# Reshaping a minibinder's interface with an FMN reductase

The target is an NADPH-dependent FMN reductase from Paenibacillaceae: MSSVVIVSGSPSLSSRVNAFIDYSLQYMVGRGFAVKTVNVSELPAEDLVRANFASAAIQEKVRWVEAAQAVILVSPVYKASYTGVLKLFLDMLPQKGLERKIVLPLFVGGSMAHLLSIDYALKPVVSALAGRHILGGVYGVDQWIQRTENGFAMTEELTVRLAASLEELASELERNAAVADPVRAERRLP

The starting design, and first lead, is a 66-residue minibinder: NAERILREGRRKYARLRREIARFAKSEGKTPEQERALHAEGAEVFMGWLKAHLRANGIDPDDVLPQ

Backbone model:
Amino acid sequence: MSSVVIVSGSPSLSSRVNAFIDYSLQYMVGRGFAVKTVNVSELPAEDLVRANFASAAIQEKVRWVEAAQAVILVSPVYKASYTGVLKLFLDMLPQKGLERKIVLPLFVGGSMAHLLSIDYALKPVVSALAGRHILGGVYGVDQWIQRTENGFAMTEELTVRLAASLEELASELERNAAVADPVRAERRLP
Amino acid sequence: NAERILREGRRKYARLRREIARFAKSEGKTPEQERALHAEGAEVFMGWLKAHLRANGIDPDDVLPQ
């Protein structure tokens, strides 16, 4: 079974990006994938800042990424980019830490003027980590994600866009699994 | 090499303009507000394009207008 890791670079655990995280988790579990979530802000801050390789907490999450077939990178847009919090975690990955993984970026920003922040800031780093299968992702604006008593709610249009991107991810993961083990794929069919 | 970068850049810029127009329509922005968003987006895009060209060994003044 293919596994997916959702990595959140939000400094706050109560952020609009939670709408993306929660929906993506439910969607991918519903499609039959194993899903794990990393909230980078919950990792030991001194270990992140000092690049402490020996941190057991950080290395556990690094191993989750190493084992995953897909990584969903979620961030608010700060200063036309993803957060420094996300970058601290990415810096802890091995040199080719995203090789052979499908990467799906999900960003939330205050202005559509920064729609291309995924392209400008994130894709070069993903490429430096040997990530070559980068999906287009979703860029949402704050106005499309509203605070509720129970968290955050997306507009219908944003939800449809996110679902389409997650369906693309799921289909690519299933295609990759069939190509990697065509004999196993044949045995699973009636 | 420069042609590939510029072609990809034109594709990204077209996407940016479509998404700004869609956002402006859905949020009821005035034409002036939409023009301001496009201007900001163009500024950010041009900064990226020039930096990207330089990172690939291409002087932006050689391939961009003005």
């Amino acid at each position: 079974m293919s596994s997916v890791v959702i990595v959140s670079g939000s400094p706050s655990l109560s952020s609009r990006v939670n709408a993306f995280i929660d929906y993506s988790l439910q969607y991918m579990v519903g499609r039959g994938f194993a899903v794990k979530t990393v909230n980078v802000s919950e990792l030991p801050a001194e270990d992140l800042v000092r690049a402490n390789f020996a941190s057991a907490a950080i290395q556990e999450k690094v191993r989750w990424v190493e084992a995953a077939q897909a990584v969903i990178l979620v961030s608010p847009v700060y200063k036309a980019s993803y957060t420094g919090v996300l970058k601290l975690f990415l810096d802890m990955l091995p040199q080719k830490g995203l090789e052979r993984k499908i990467v799906l970026p999900l960003f939330v920003g205050g202005s559509m003027a920064h729609l291309l922040s995924i392209d400008y800031a994130l894709k070069p780093v993903v490429s430096a980590l040997a990530g070559r299968h980068i999906l287009g992702g979703v860029y949402g604006v704050d106005q499309w994600i509203q605070r509720t008593e129970n968290g955050f709610a997306m507009t219908e249009e944003l939800t449809v866009r996110l679902a389409a991107s997650l369906e693309e991810l799921a289909s690519e993961l299933e295609r990759n699994a069939a190509v990697a083990d065509p004999v196993r794929a044949e045995r699973r069919l009636p | 090499n420069a042609e590939r970068i510029l072609r990809e850049g034109r594709r990204k810029y077209a996407r940016l303009r479509r998404e700004i127009a869609r956002f402006a329509k859905s949020e009821g922005k005035t034409p002036e507000q939409e023009r301001a968003l496009h201007a900001e987006g163009a500024e950010v895009f041009m900064g990226w394009l020039k930096a990207h060209l330089r990172a690939n060994g291409i002087d932006p003044d050689d391939v961009l207008p003005q």

The target's site combines nonpolar side chains, including Met112, Leu115, Leu116 and Val141, with aromatic Tyr120 and Trp144 and charged Asp119 and Arg161. Two binder helices cover it. The first lies against the leucines, forms salt bridges with Asp119 and Arg161, and reaches Trp144, while the second meets Ala113 and Tyr120.

Nothing here is measured: all structures and effects on binding are computed predictions.

## 1. Glu19 and Phe23

Q: What happens with glutamine in place of Glu19 and serine in place of Phe23, both in the binder's first helix?

A: The variant ranks far worse. In the current lead, Glu19 forms a salt bridge with target Arg161 and rests against Leu115, while Phe23 sits among target Met112, Val141, Gln143 and Trp144. The changes remove a charge and a ring together, and no reliable pose emerges to show which loss matters.

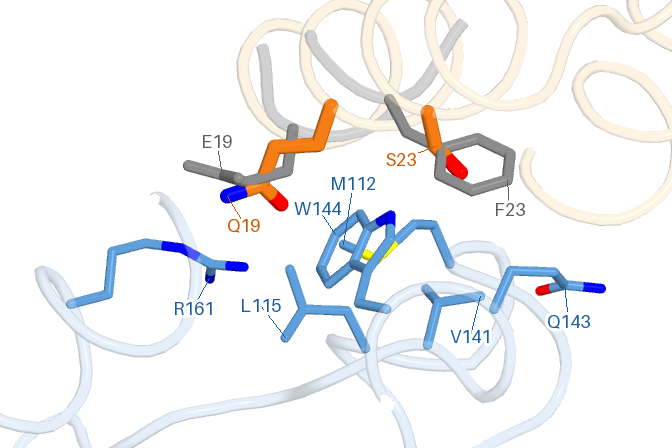
Glutamine in place of Glu19 and serine in place of Phe23, with old side chains gray, new ones orange and target residues, including Met112, Trp144 and Arg161, blue. The close-ups each come from a single predicted structure, whose polar contacts are dashed; the text goes by what most predictions agree on, which may be fewer bonds.

## 2. Glu40

Q: How does leucine in place of Glu40, in the second helix, fare?

A: It comes out far behind in the prediction. Glu40 lies against target Ala113, whereas the leucine variant cannot be placed with confidence. This spot beside a target loop may prefer a long, polar side chain to a branched, greasy one.

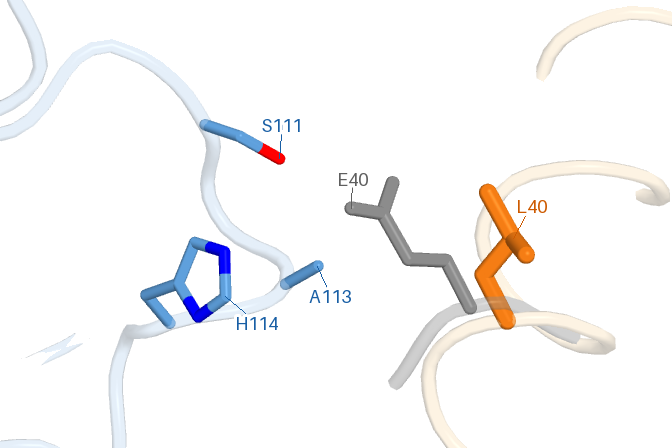
Leucine in place of Glu40, overlaid on the earlier pose beside target Ser111, Ala113 and His114.

## 3. Trp48

Q: What about isoleucine in place of Trp48, farther along the second helix?

A: The change is predicted to be beneficial, and this variant becomes the current lead. Isoleucine touches target Tyr120, as tryptophan does. Elsewhere, binder Lys12 now reaches Tyr120, binder Val44 meets Ala113, and binder Glu40 gains a hydrogen bond to Ser111. Removing the bulky indole may let the helices settle more snugly.

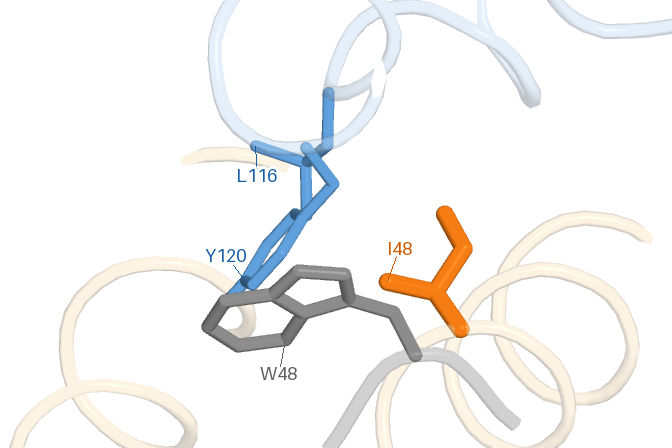
Isoleucine in place of Trp48, with target Leu116 and Tyr120.

## 4. Gln33 and Leu37

Q: What follows from glutamate in place of Gln33 and glutamine in place of Leu37, early in the second helix?

A: The pair is predicted to be strongly deleterious. Position 33 makes no lasting target contact in either form, and position 37 loses only a glancing touch with target Ser111. These contacts do not explain so large a drop.

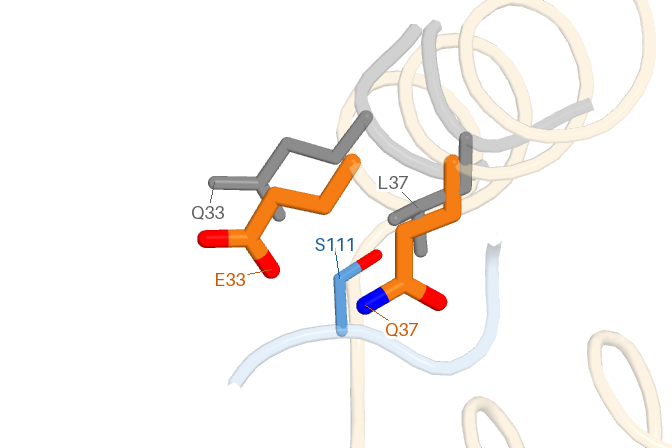
Glutamate in place of Gln33 and glutamine in place of Leu37, with target Ser111.

## 5. Glu19 and Phe23

Q: How does the binder respond to glutamine in place of Glu19 with arginine in place of Phe23?

A: It ranks far worse than the current lead. No dependable pose is found. Glutamine cannot reproduce Glu19's salt bridge to target Arg161, and arginine brings charge to a position facing nonpolar target Met112 and Val141. Either could contribute.

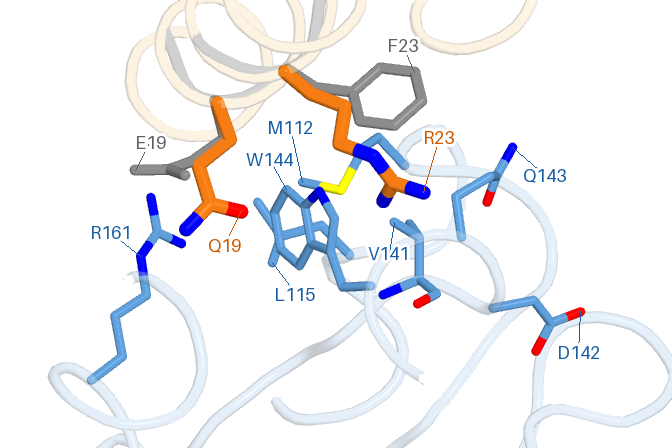
Glutamine in place of Glu19 and arginine in place of Phe23, overlaid on the earlier pose near target Met112, Trp144 and Arg161.

## 6. Phe23

Q: What does alanine in place of Phe23 do by itself?

A: It is predicted to be neutral, so the current lead stays. Alanine keeps the contact with target Trp144 but gives up Met112, Val141 and Gln143. Binder Glu19 and Ile20 now meet Met112, and binder Ser26 hydrogen-bonds to target Glu157, perhaps compensating. The ring thus looks dispensable, which casts suspicion on the loss of Glu19 in variants 1 and 5.

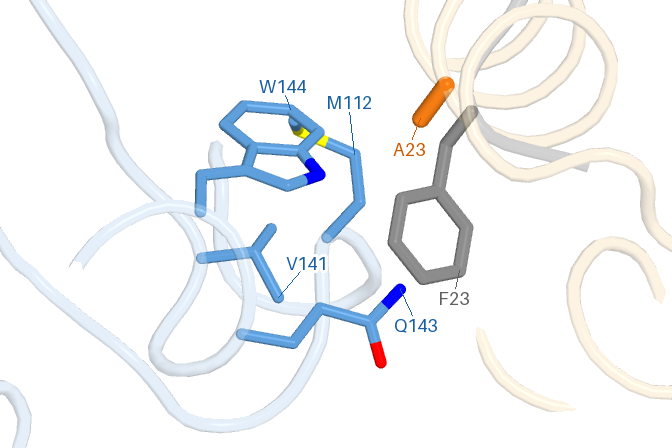
Alanine in place of Phe23, with target Met112, Val141, Gln143 and Trp144.

## 7. Phe23 and Ile48

Q: Where do tyrosine in place of Phe23 and phenylalanine in place of Ile48 leave the design?

A: It comes out far ahead in the prediction, and both changes pass into the current lead. Tyr23 preserves the ring's packing and adds a hydrogen bond to target Gln143. Where Ile48 touches only target Tyr120, Phe48 also reaches Ala80, Leu116 and Ser117, and binder Phe45 gains contact with Tyr120. A phenyl ring may fill this space better than isoleucine or tryptophan, though neither change can be credited separately.

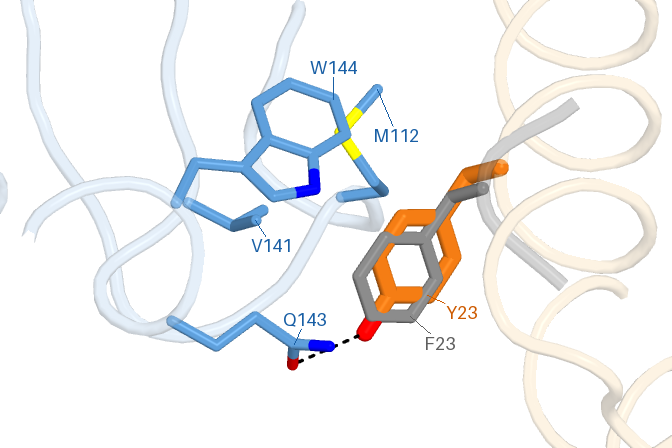
Tyrosine in place of Phe23, with target Met112, Val141, Gln143 and Trp144.

## 8. Glu19 and Tyr23

Q: What is the effect of phenylalanine in place of both Glu19 and Tyr23?

A: The variant ranks far worse. Phe19 spreads across target Met112, Leu115, Tyr139, Val141 and Trp144, but the salt bridge to Arg161 disappears. So do the hydrogen bonds from binder position 23 to Gln143 and from binder Glu27 to Trp144. Extra nonpolar contact apparently cannot repay the lost polar pairings.

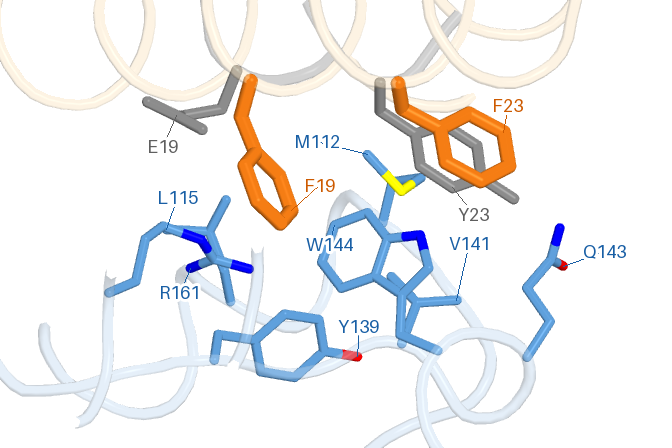
Phenylalanine in place of Glu19 and Tyr23, with target residues including Tyr139, Gln143, Trp144 and Arg161.

## 9. Glu40 and Leu49

Q: How do arginine in place of Glu40 and phenylalanine in place of Leu49, both in the second helix, fare?

A: Together they are predicted to be deleterious. Arg40 stays against target Ala113 but lacks glutamate's hydrogen bond to Ser111. Phe49 leans on target Tyr120, which leucine only grazes. The cost could lie with either larger side chain, and the contacts do not settle which.

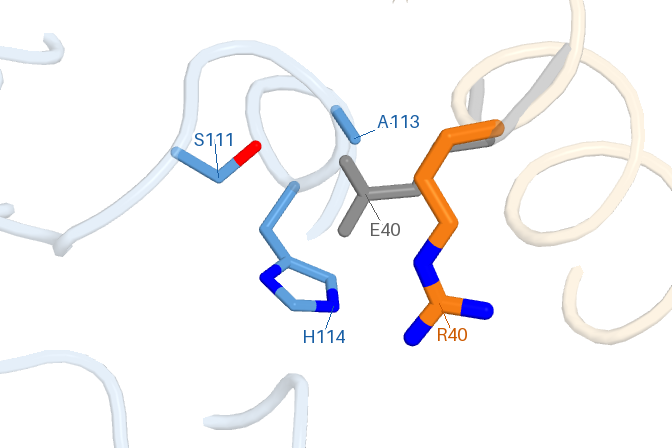
Arginine in place of Glu40, with target Ser111, Ala113 and His114.

## 10. Glu19 and Phe45

Q: What happens with aspartate in place of Glu19 and, in the second helix, methionine in place of Phe45?

A: The prediction puts this variant far behind. Aspartate keeps the negative charge and the contact with target Leu115, but seems too short to bridge to Arg161. Met45 retains target Tyr120 while losing the ring's contact with Leu116. Both changes look conservative, yet each removes an interaction.

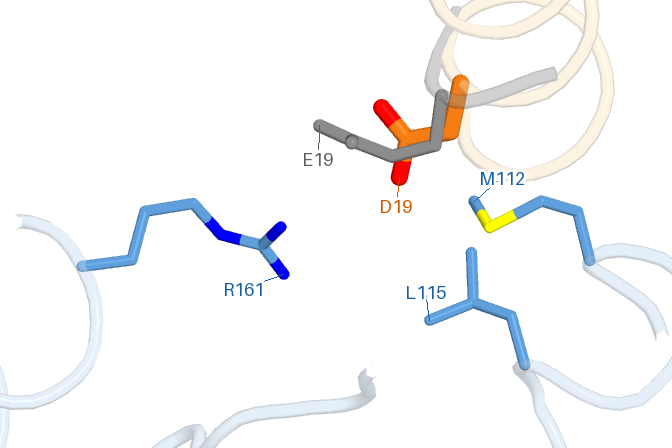
Aspartate in place of Glu19, with target Met112, Leu115 and Arg161.

## 11. Glu40 and Gly41

Q: What about leucine in place of Glu40 with tryptophan in place of neighbouring Gly41?

A: This pair ranks far worse. In the current lead, Glu40 meets target Ser111 and Ala113, and Gly41 just brushes Ala113; the variant's placement is uncertain. Tryptophan may crowd the loop, but leucine alone is strongly deleterious in variant 2 and could be explanation enough.

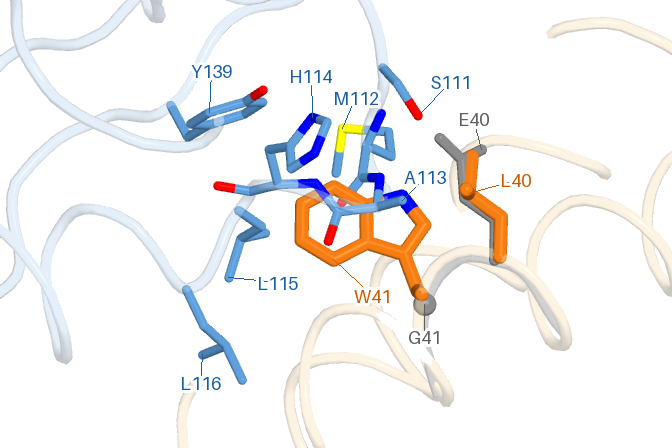
Leucine in place of Glu40 and tryptophan in place of Gly41, overlaid on the earlier pose near target Ser111 through Leu116.

## 12. Glu40

Q: What does lysine in place of Glu40, a charge reversal, do?

A: It ranks about the same and is not carried forward. Lysine loses the hydrogen bond to target Ser111 and keeps the contact with Ala113. Neither that bond nor the negative charge appears essential, so the bond's loss is unlikely to explain variant 9. Lysine and glutamate share a flexible stem and a polar tip, which leucine lacks.

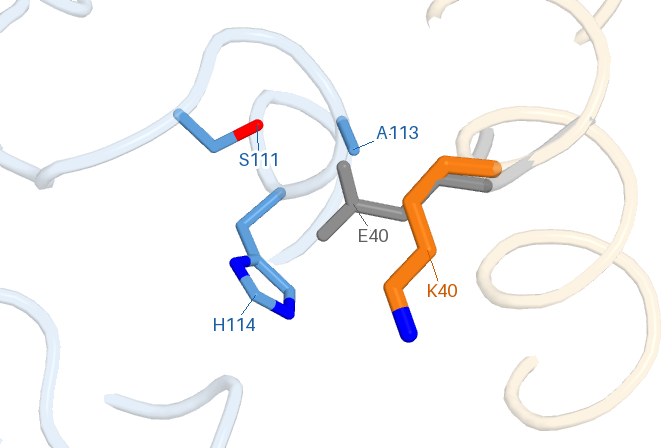
Lysine in place of Glu40, with target Ser111, Ala113 and His114.

## 13. Tyr13

Q: How does serine in place of Tyr13, in the first helix, affect the design?

A: The change is predicted to be neutral, and the current lead keeps tyrosine. Tyr13 only skims target Leu116, and serine has no persistent contact, suggesting that this ring adds little to the interface.

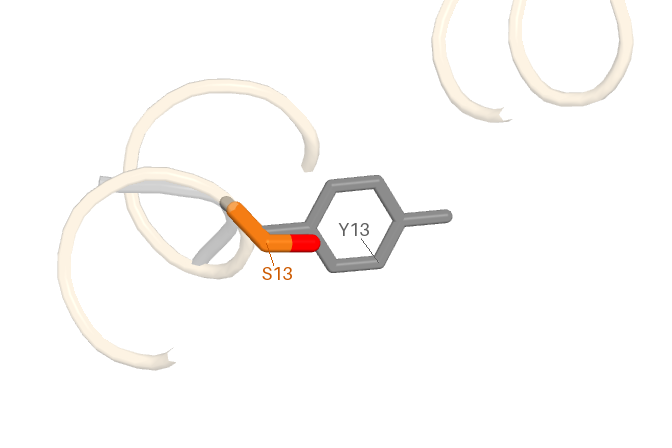
Serine in place of Tyr13, with no target residue near enough to draw.

## 14. Leu49

Q: What comes of isoleucine in place of Leu49?

A: The variant comes out level in the prediction and is not adopted. Isoleucine turns a faint touch on target Tyr120 into steady packing, and binder Lys12 gains a salt bridge with target Asp119. Added contacts need not improve predicted binding.

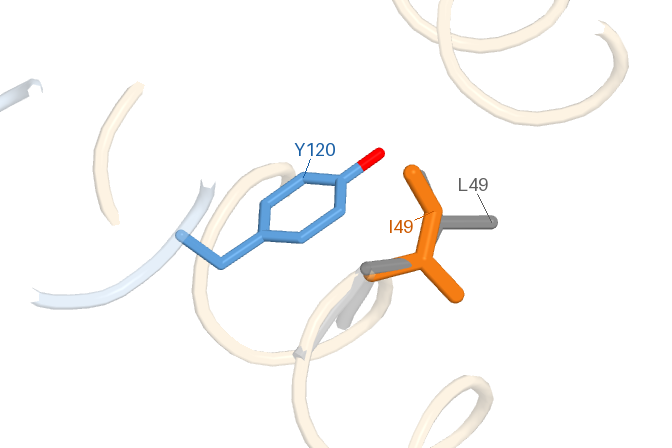
Isoleucine in place of Leu49, with target Tyr120.

## 15. Gly9 and Arg22

Q: How do phenylalanine in place of Gly9 and tyrosine in place of Arg22, both in the first helix, fare?

A: They are predicted to be strongly deleterious. Phe9 rests on target Tyr120, which glycine scarcely reaches. Tyr22 lies against target Glu157 and Arg161, removing a like-charge encounter with Arg161 but also a salt bridge with Glu157. Binder Tyr23 loses its hold on Gln143, and binder Phe45 leaves Leu116. Despite some new contacts along the first helix, the added rings may shift the binder unfavourably.

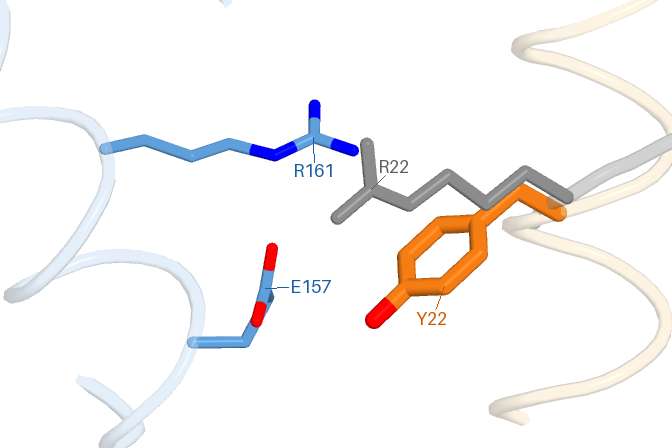
Tyrosine in place of Arg22, with target Glu157 and Arg161.

## What this target wants

The best design overall is variant 7, which ranks far better than the start and has a confidently predicted interface. It carries tyrosine in place of Phe23 and phenylalanine in place of Trp48.

Its sequence is: NAERILREGRRKYARLRREIARYAKSEGKTPEQERALHAEGAEVFMGFLKAHLRANGIDPDDVLPQ

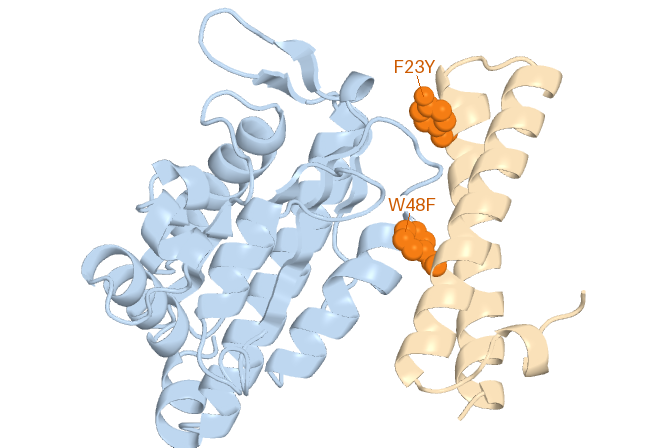
The whole final complex, with the target pale blue, the binder pale orange and side chains that differ from the start as orange spheres.

On the binder's first helix, the predictions favor glutamate at 19, long enough to pair with target Arg161. Every variant replacing it falls far behind, although each also carries another change. Tyrosine at 23 combines packing around target Met112 and Trp144 with a hydrogen bond to Gln143, though alanine can stand in for the original phenylalanine. Binder Arg15 and Arg22 complement target Asp119 and Glu157.

On the second helix, the predictions favor phenylalanines at 45 and 48 against target Leu116 and Tyr120, with support coming from paired changes. Position 40 accepts a flexible, charged side chain, either glutamate or lysine.

The predictions argue against leucine at 40, tryptophan at 48, and trading salt bridges for extra aromatic packing. Even positions with little target contact deserve care, as the changes at binder positions 33 and 37 show.